Designing a minibinder for a ribosomal L7/L12 domain protein

Our target is a ribosomal protein L7/L12 C-terminal domain-containing protein from Hymenobacter, possibly just one domain of it: MEPTLKITFSGWKVGMRSLRFAQLLRHQAGLGLKEAWDIKTRVLDHVPVVLELPAPTAADLFAQATALGVICTLEANT

Our starting design is a 78-residue minibinder: SPSPEEIEIILEILFSIIIILEEILENLIEENGGDEDTEEVRIINMLRMIGERRFDRLKAELNNQARRRARYRARRAQ

The target site is mostly helical, running through Ser18, Leu19, Arg20, Ala22, Gln23 and Arg26, then Leu33, Lys34, Trp37, Asp38 and Lys40, with a loop at Gly15 to Arg17. The binder meets it with two helices. Every structure and binding outcome here is computed, and none is measured. We compare each mutant with the parent, the best design so far.

1. We begin on the binder's second helix, with glutamate 52 to tryptophan and aspartate 56 to methionine. Glu52 rests against target Trp37, and Asp56 hydrogen-bonds to it. Predicted affinity falls sharply, and no reliable complex emerges. Added bulk or the lost hydrogen bond could be responsible.

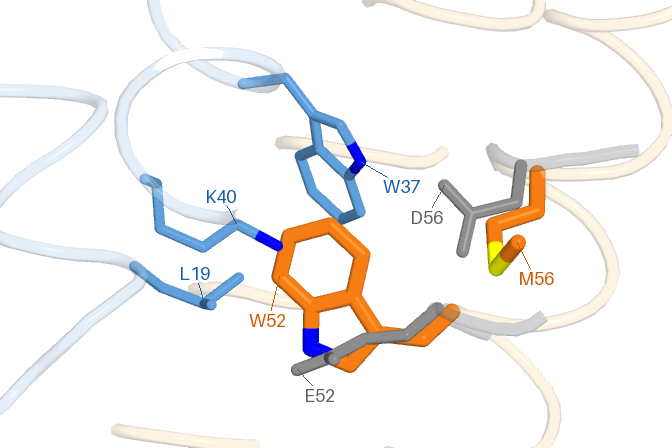
Trp52 and Met56, overlaid on the parent's pose near target Leu19, Trp37 and Lys40, with old side chains gray, new ones orange and target residues blue. These views use one predicted model apiece and draw its polar contacts as dashes; the description keeps to bonds found in a majority of the models.

2. Next is phenylalanine 15 to leucine, on the first helix. Phe15 nestles among target Leu19, Ala22, Gln23, Leu33 and Trp37. Computed binding goes far down, leaving the pose uncertain. Leucine is hydrophobic too, but probably cannot fill this space as a flat ring does.

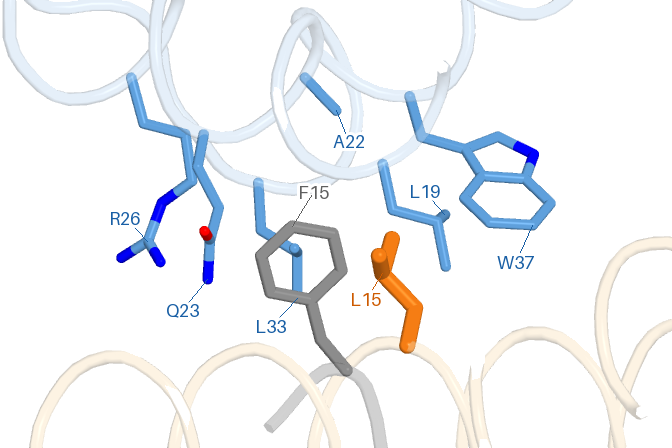
Phenylalanine 15 to leucine, among target Leu19, Ala22, Gln23, Leu33 and Trp37.

3. Now take leucine 11 to tyrosine. Leu11 only grazes target Leu33. The mutation is predicted to be very harmful, with no dependable placement of the binder. So light a contact hardly explains that, though tyrosine may be too large here.

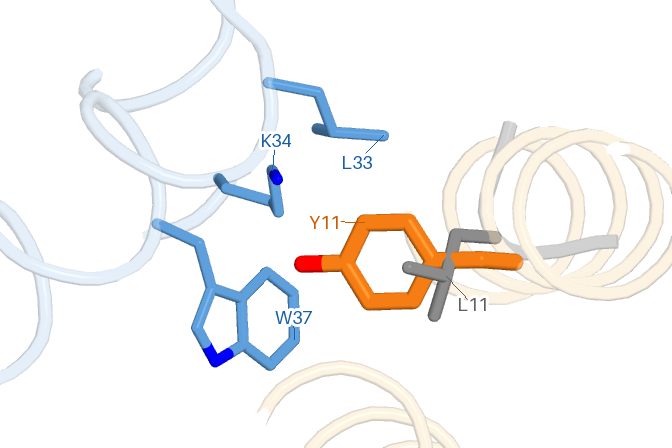
Leucine 11 to tyrosine, overlaid on the parent's pose near target Leu33, Lys34 and Trp37.

4. This mutant pairs leucine 11 to tyrosine with phenylalanine 15 to threonine, changing both the light touch on target Leu33 and the ring between target Leu19 and Trp37. It comes out far behind in the prediction, without a settled pose. Tyr11 does that alone, so we cannot judge threonine separately.

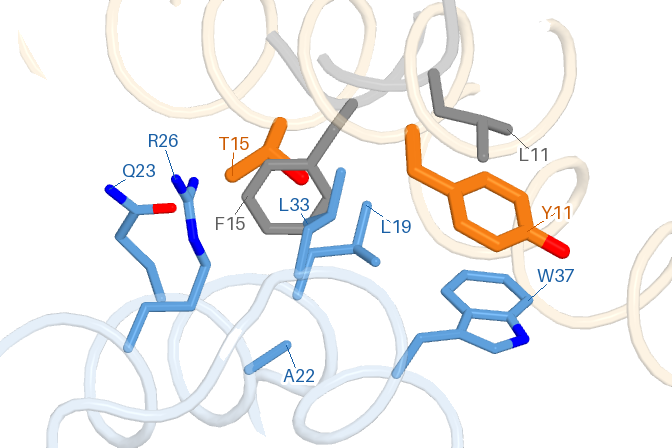
Thr15 and Tyr11, with target Leu19, Ala22, Leu33 and Trp37.

5. We turn to glutamate 12 to isoleucine. Glu12 forms a salt bridge with target Arg26 and leans on target Leu33. Predicted affinity falls steeply, and the binding mode becomes unclear. Isoleucine offers hydrophobic surface, but presumably the charge pair matters more.

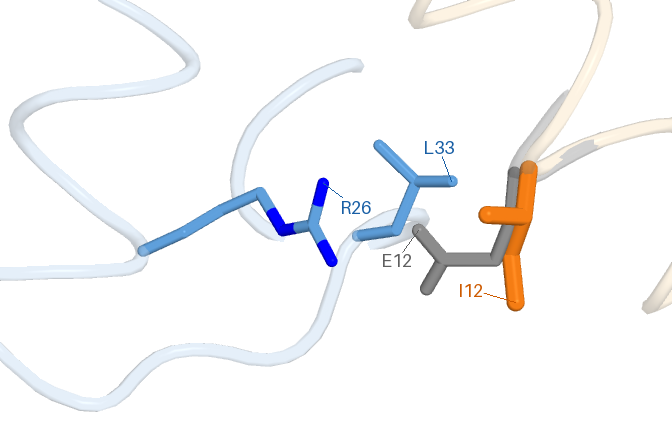
Glutamate 12 to isoleucine, overlaid on the parent's pose beside target Arg26 and Leu33.

6. On the second helix, we try glutamate 52 to glutamine with leucine 62 to serine. The original residues lie against target Trp37 and Lys34, respectively. Together the mutations are predicted to diminish binding greatly, and yield no trustworthy complex. One removes a charge and the other nonpolar packing; either could matter.

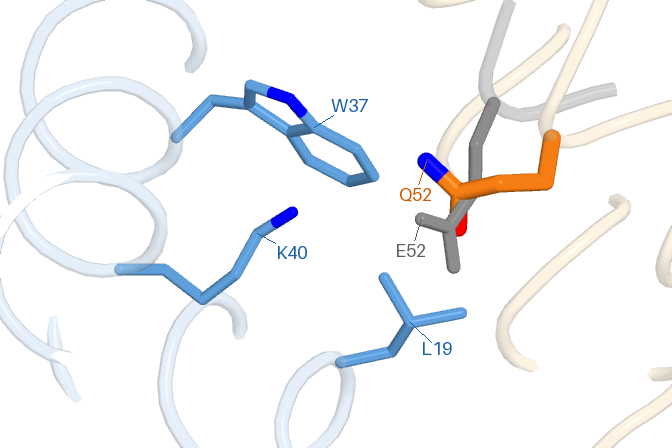
Glutamate 52 to glutamine, near target Leu19, Trp37 and Lys40.

7. Here we combine glutamate 12 to aspartate with leucine 62 to methionine, altering the partners of target Arg26, Leu33 and Lys34. Computed binding goes down a long way, and the pose is unresolved. Aspartate keeps the charge but may lack the reach, although Met62 could also be at fault.

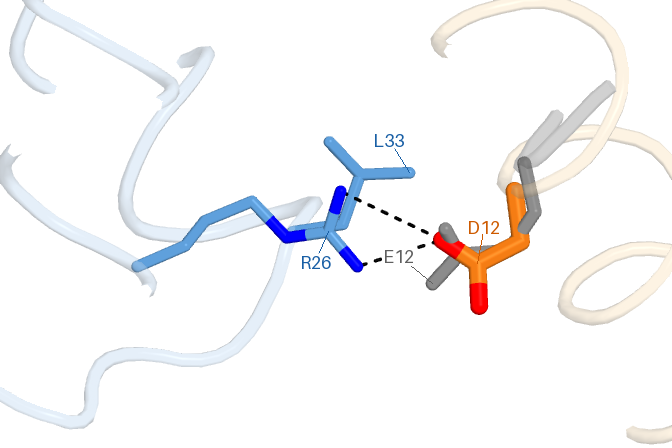
Glutamate 12 to aspartate, beside target Arg26 and Leu33.

8. Consider phenylalanine 55 to valine with leucine 62 to alanine. Phe55 covers target Leu33 and Trp37, while Leu62 meets target Lys34. In the prediction this mutant lands far behind, with no convincing arrangement. Both side chains shrink, plausibly leaving the second helix too little surface to pack with.

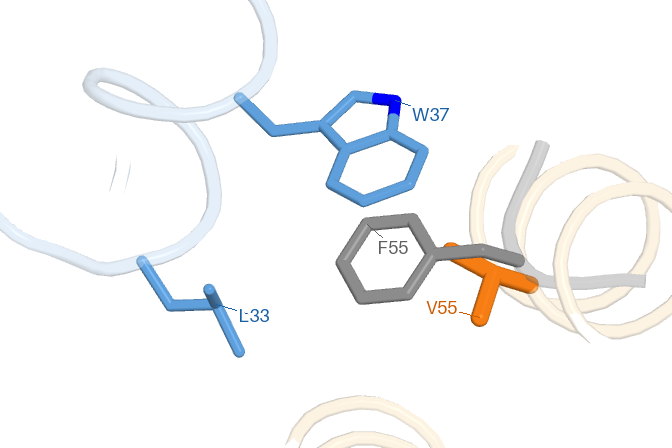
Phenylalanine 55 to valine, overlaid on the parent's pose near target Leu33 and Trp37.

9. Back on the first helix comes glutamate 8 to isoleucine. Glu8 just brushes target Lys34. The change is predicted to be strongly harmful, and the binder finds no clear position. The contacts do not explain it; perhaps this spot tolerates a branched hydrophobic residue poorly.

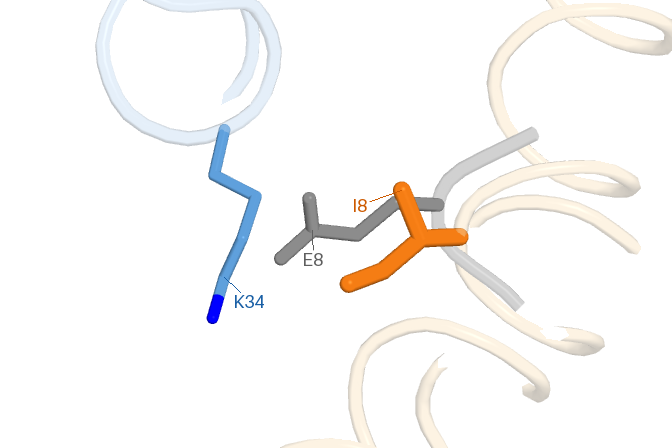
Glutamate 8 to isoleucine, near target Lys34.

10. We now make phenylalanine 15 to isoleucine and isoleucine 18 to glutamate. Both original residues press against target Leu19 and Trp37. There is a large fall in predicted affinity, and no credible pose. Losing the ring and putting a charge on a hydrophobic patch are both likely costs.

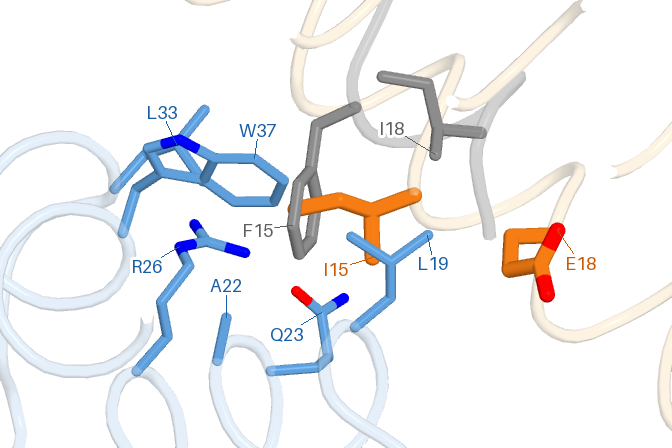
Ile15 and Glu18, with target Leu19, Ala22, Leu33 and Trp37.

11. With glutamate 12 to lysine, we reverse the charge that pairs with target Arg26. Computed binding goes sharply down, and the complex is poorly defined. Repulsion from the arginine is plausible, and every replacement so far fits a need for a long, acidic side chain.

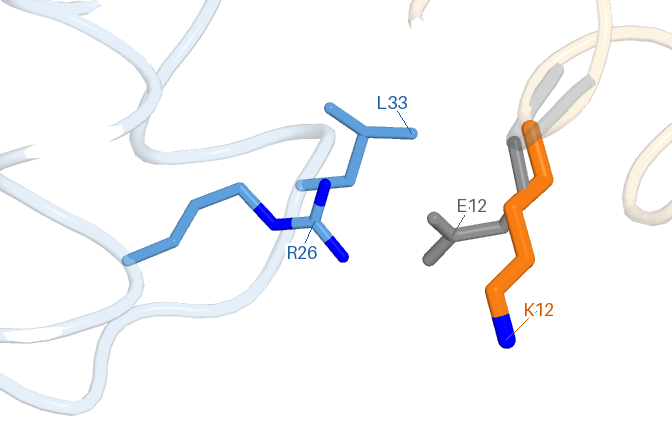
Glutamate 12 to lysine, overlaid on the parent's pose beside target Arg26 and Leu33.

12. Next comes isoleucine 19 to leucine. The binder's Ile19 sits against target Leu19 and Arg20. Predicted affinity rises substantially, and this mutant becomes the parent. The leucine touches the same residues, so the contacts alone do not explain the gain. It branches farther from the backbone and favors helices more, which may improve the fit.

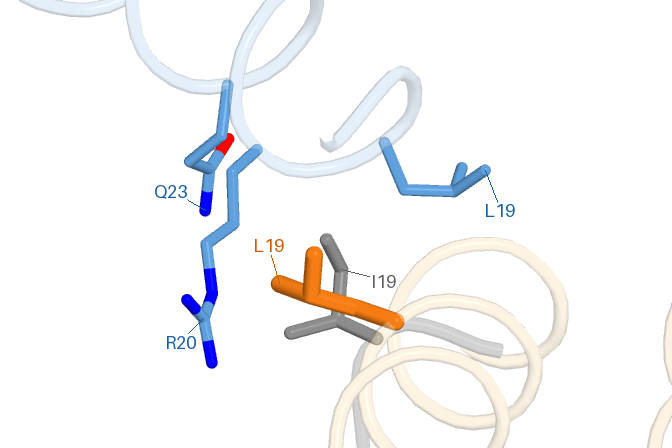
Isoleucine 19 to leucine, facing target Leu19, Arg20 and Gln23.

13. On that parent we try glutamate 23 to leucine and glutamate 36 to methionine. Glu23 makes a salt bridge with target Arg20; Glu36, in a loop, has no lasting target contact. The pair is predicted to diminish binding, so we leave it. Leu23 hardly reaches Arg20, and Met36 stays clear of the target. The binder's Glu26 picks up a bridge to Arg20, apparently without making up the loss.

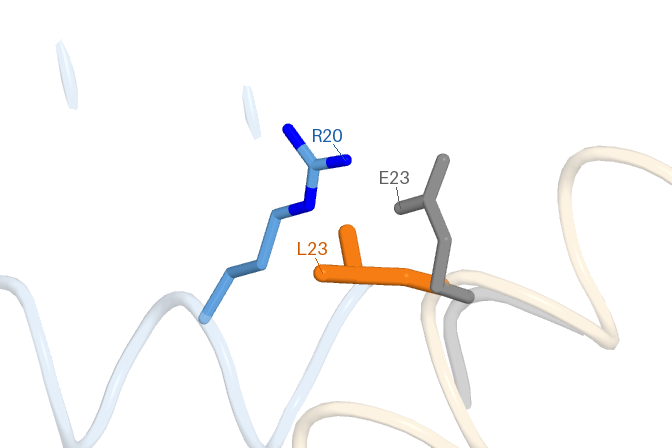
Glutamate 23 to leucine, beside target Arg20.

14. Now we pair glutamate 23 to aspartate with glutamate 26 to phenylalanine. Glu23 bridges to target Arg20, while Glu26 lies along target Arg17 and pairs with its charge. This mutant comes out ahead in the prediction and is our new parent. Asp23 bridges to both arginines, and Phe26 rests on target Gly15 and Arg17. The shorter acid seems to take over the charge pairing while the ring covers the loop, but we cannot divide the credit.

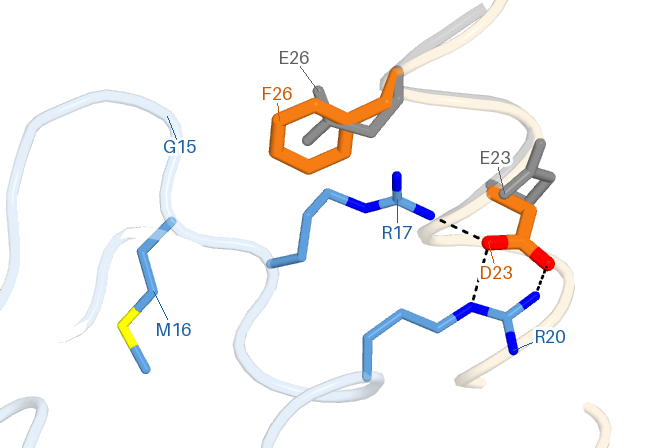
Phe26 and Asp23, with target Gly15, Met16, Arg17 and Arg20.

15. We lengthen an acid with aspartate 56 to glutamate. Asp56 hydrogen-bonds to target Trp37. The mutation is predicted to be harmless but no real help, and the parent stays. Glu56 keeps the bond and adds some packing against Trp37, suggesting that either length serves.

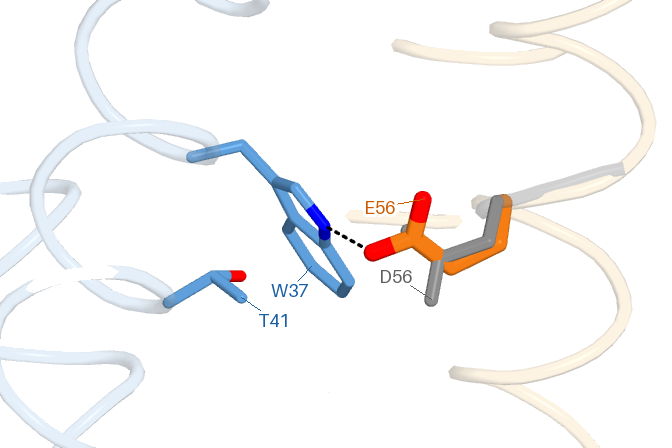
Aspartate 56 to glutamate, near target Trp37 and Thr41.

16. Take glutamate 22 to histidine. In this parent, Glu22 touches target Arg17 and Leu19, forms a salt bridge with Arg17, and hydrogen-bonds to Ser18 and the backbone of Ser18, Leu19 and Arg20. Computed binding goes down. His22 retains the packing but loses the polar bonds, and the binder's Asp23 lets go of Arg17. The carboxylate probably caps the start of the target helix, where backbone amides welcome a negative charge.

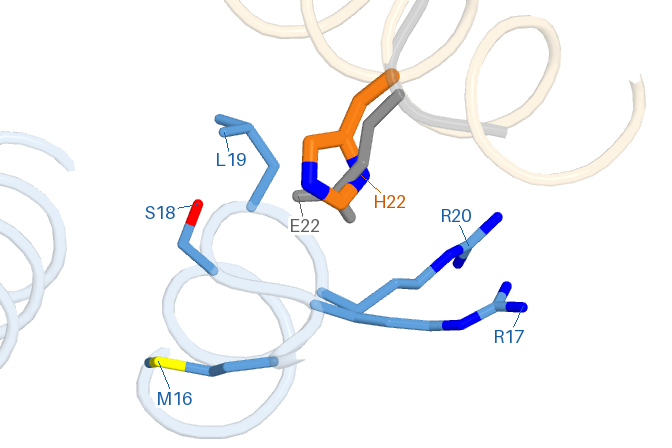
Glutamate 22 to histidine, against target Met16 through Arg20.

17. This mutant carries glutamate 12 to glutamine and glutamate 22 to isoleucine. The old acids pair with target Arg26 and Arg17, and Glu22 also holds the target backbone. Predicted affinity falls drastically, with no reliable pose remaining. Neither replacement can form a salt bridge, which fits the earlier results at both positions without isolating either.

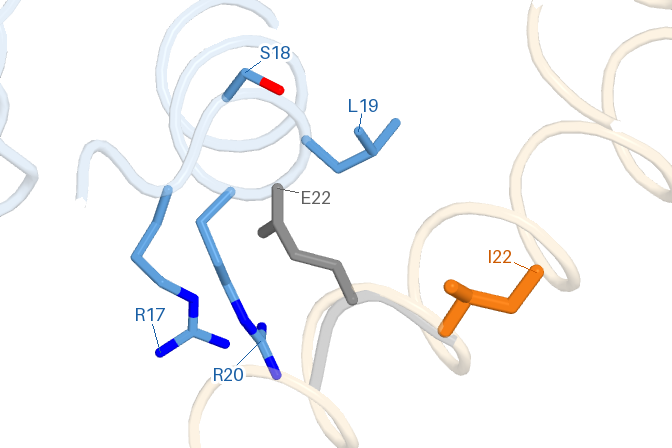
Glutamate 22 to isoleucine, overlaid on the parent's pose near target Arg17 through Arg20.

18. We try glutamate 8 to serine with asparagine 27 to alanine. Glu8 skims target Lys34, and Asn27 has no persistent target contact. Computed binding holds about level, so we keep the parent. Neither new residue engages the target steadily, though the binder's Asn63 gains a hydrogen bond to Lys34. Position 8 evidently can do without its charge here, so the earlier result may reflect isoleucine itself.

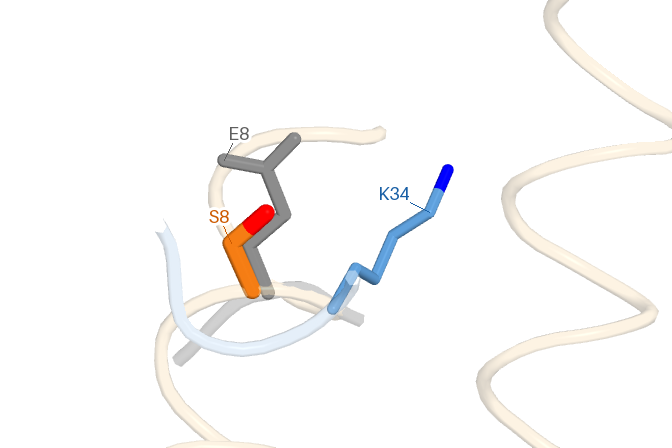
Glutamate 8 to serine, near target Lys34.

19. Here are phenylalanine 26 to tyrosine and glutamate 52 to tryptophan. Phe26 covers target Gly15 and Arg17; Glu52 touches target Trp37 and, in this parent, bridges to Lys40. The mutant comes out far behind in the prediction. The binder adopts a different pose, with Tyr26 on target Leu33, Lys34 and Trp37, and Trp52 on target Trp12 and Leu44. Both mutants containing Trp52 lose the original pose, which makes it a suspect, though it is never tested alone.

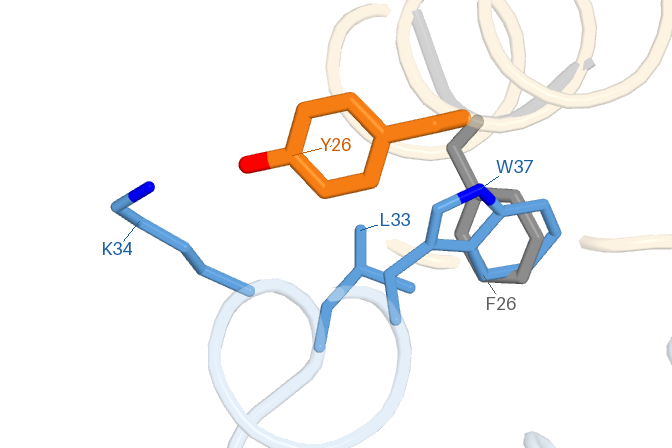
Phenylalanine 26 to tyrosine near target Leu33, Lys34 and Trp37, with the parent overlaid on the new pose.

The best design is mutant 14, carrying isoleucine 19 to leucine, glutamate 23 to aspartate and glutamate 26 to phenylalanine. It has a confidently modelled interface and comes out far ahead of the start in the prediction: SPSPEEIEIILEILFSIILILEDILFNLIEENGGDEDTEEVRIINMLRMIGERRFDRLKAELNNQARRRARYRARRAQ

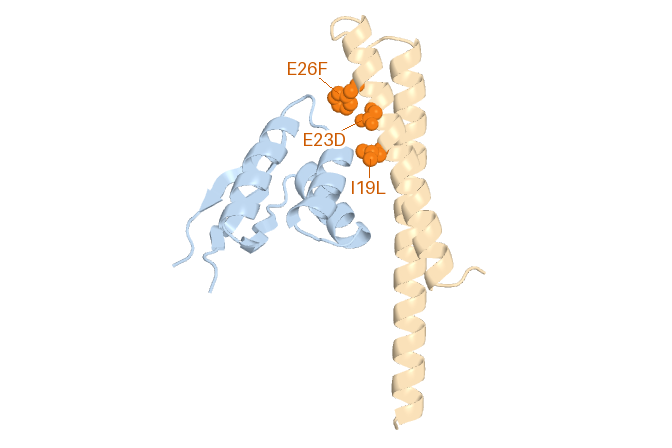
The whole final complex, with the target pale blue, the binder pale orange and the mutated side chains as orange spheres.

So what does this target want? The predictions favor a hydrophobic center, with the binder's Phe15, Ile18, Leu19 and Phe55 covering target Leu19, Leu33 and Trp37. Single mutations support the ring at 15 and leucine over isoleucine at 19; the evidence for 18 and 55 comes from pairs.

Around that center, they favor acids in the binder: Glu12 for target Arg26, Glu22 for Arg17 and the start of the helix, and Asp23 for Arg17 and Arg20, together with Phe26 over the loop. On the second helix, the modelled interface has Glu52 pairing with target Lys40, either acid at 56 bonding to Trp37, Lys59 bridging to Asp38, and Leu62 against Lys34. The predictions argue against shrinking the central rings, removing the acids at 12, 22 or 23, and placing isoleucine at 8, tyrosine at 11 or, less certainly, tryptophan at 52.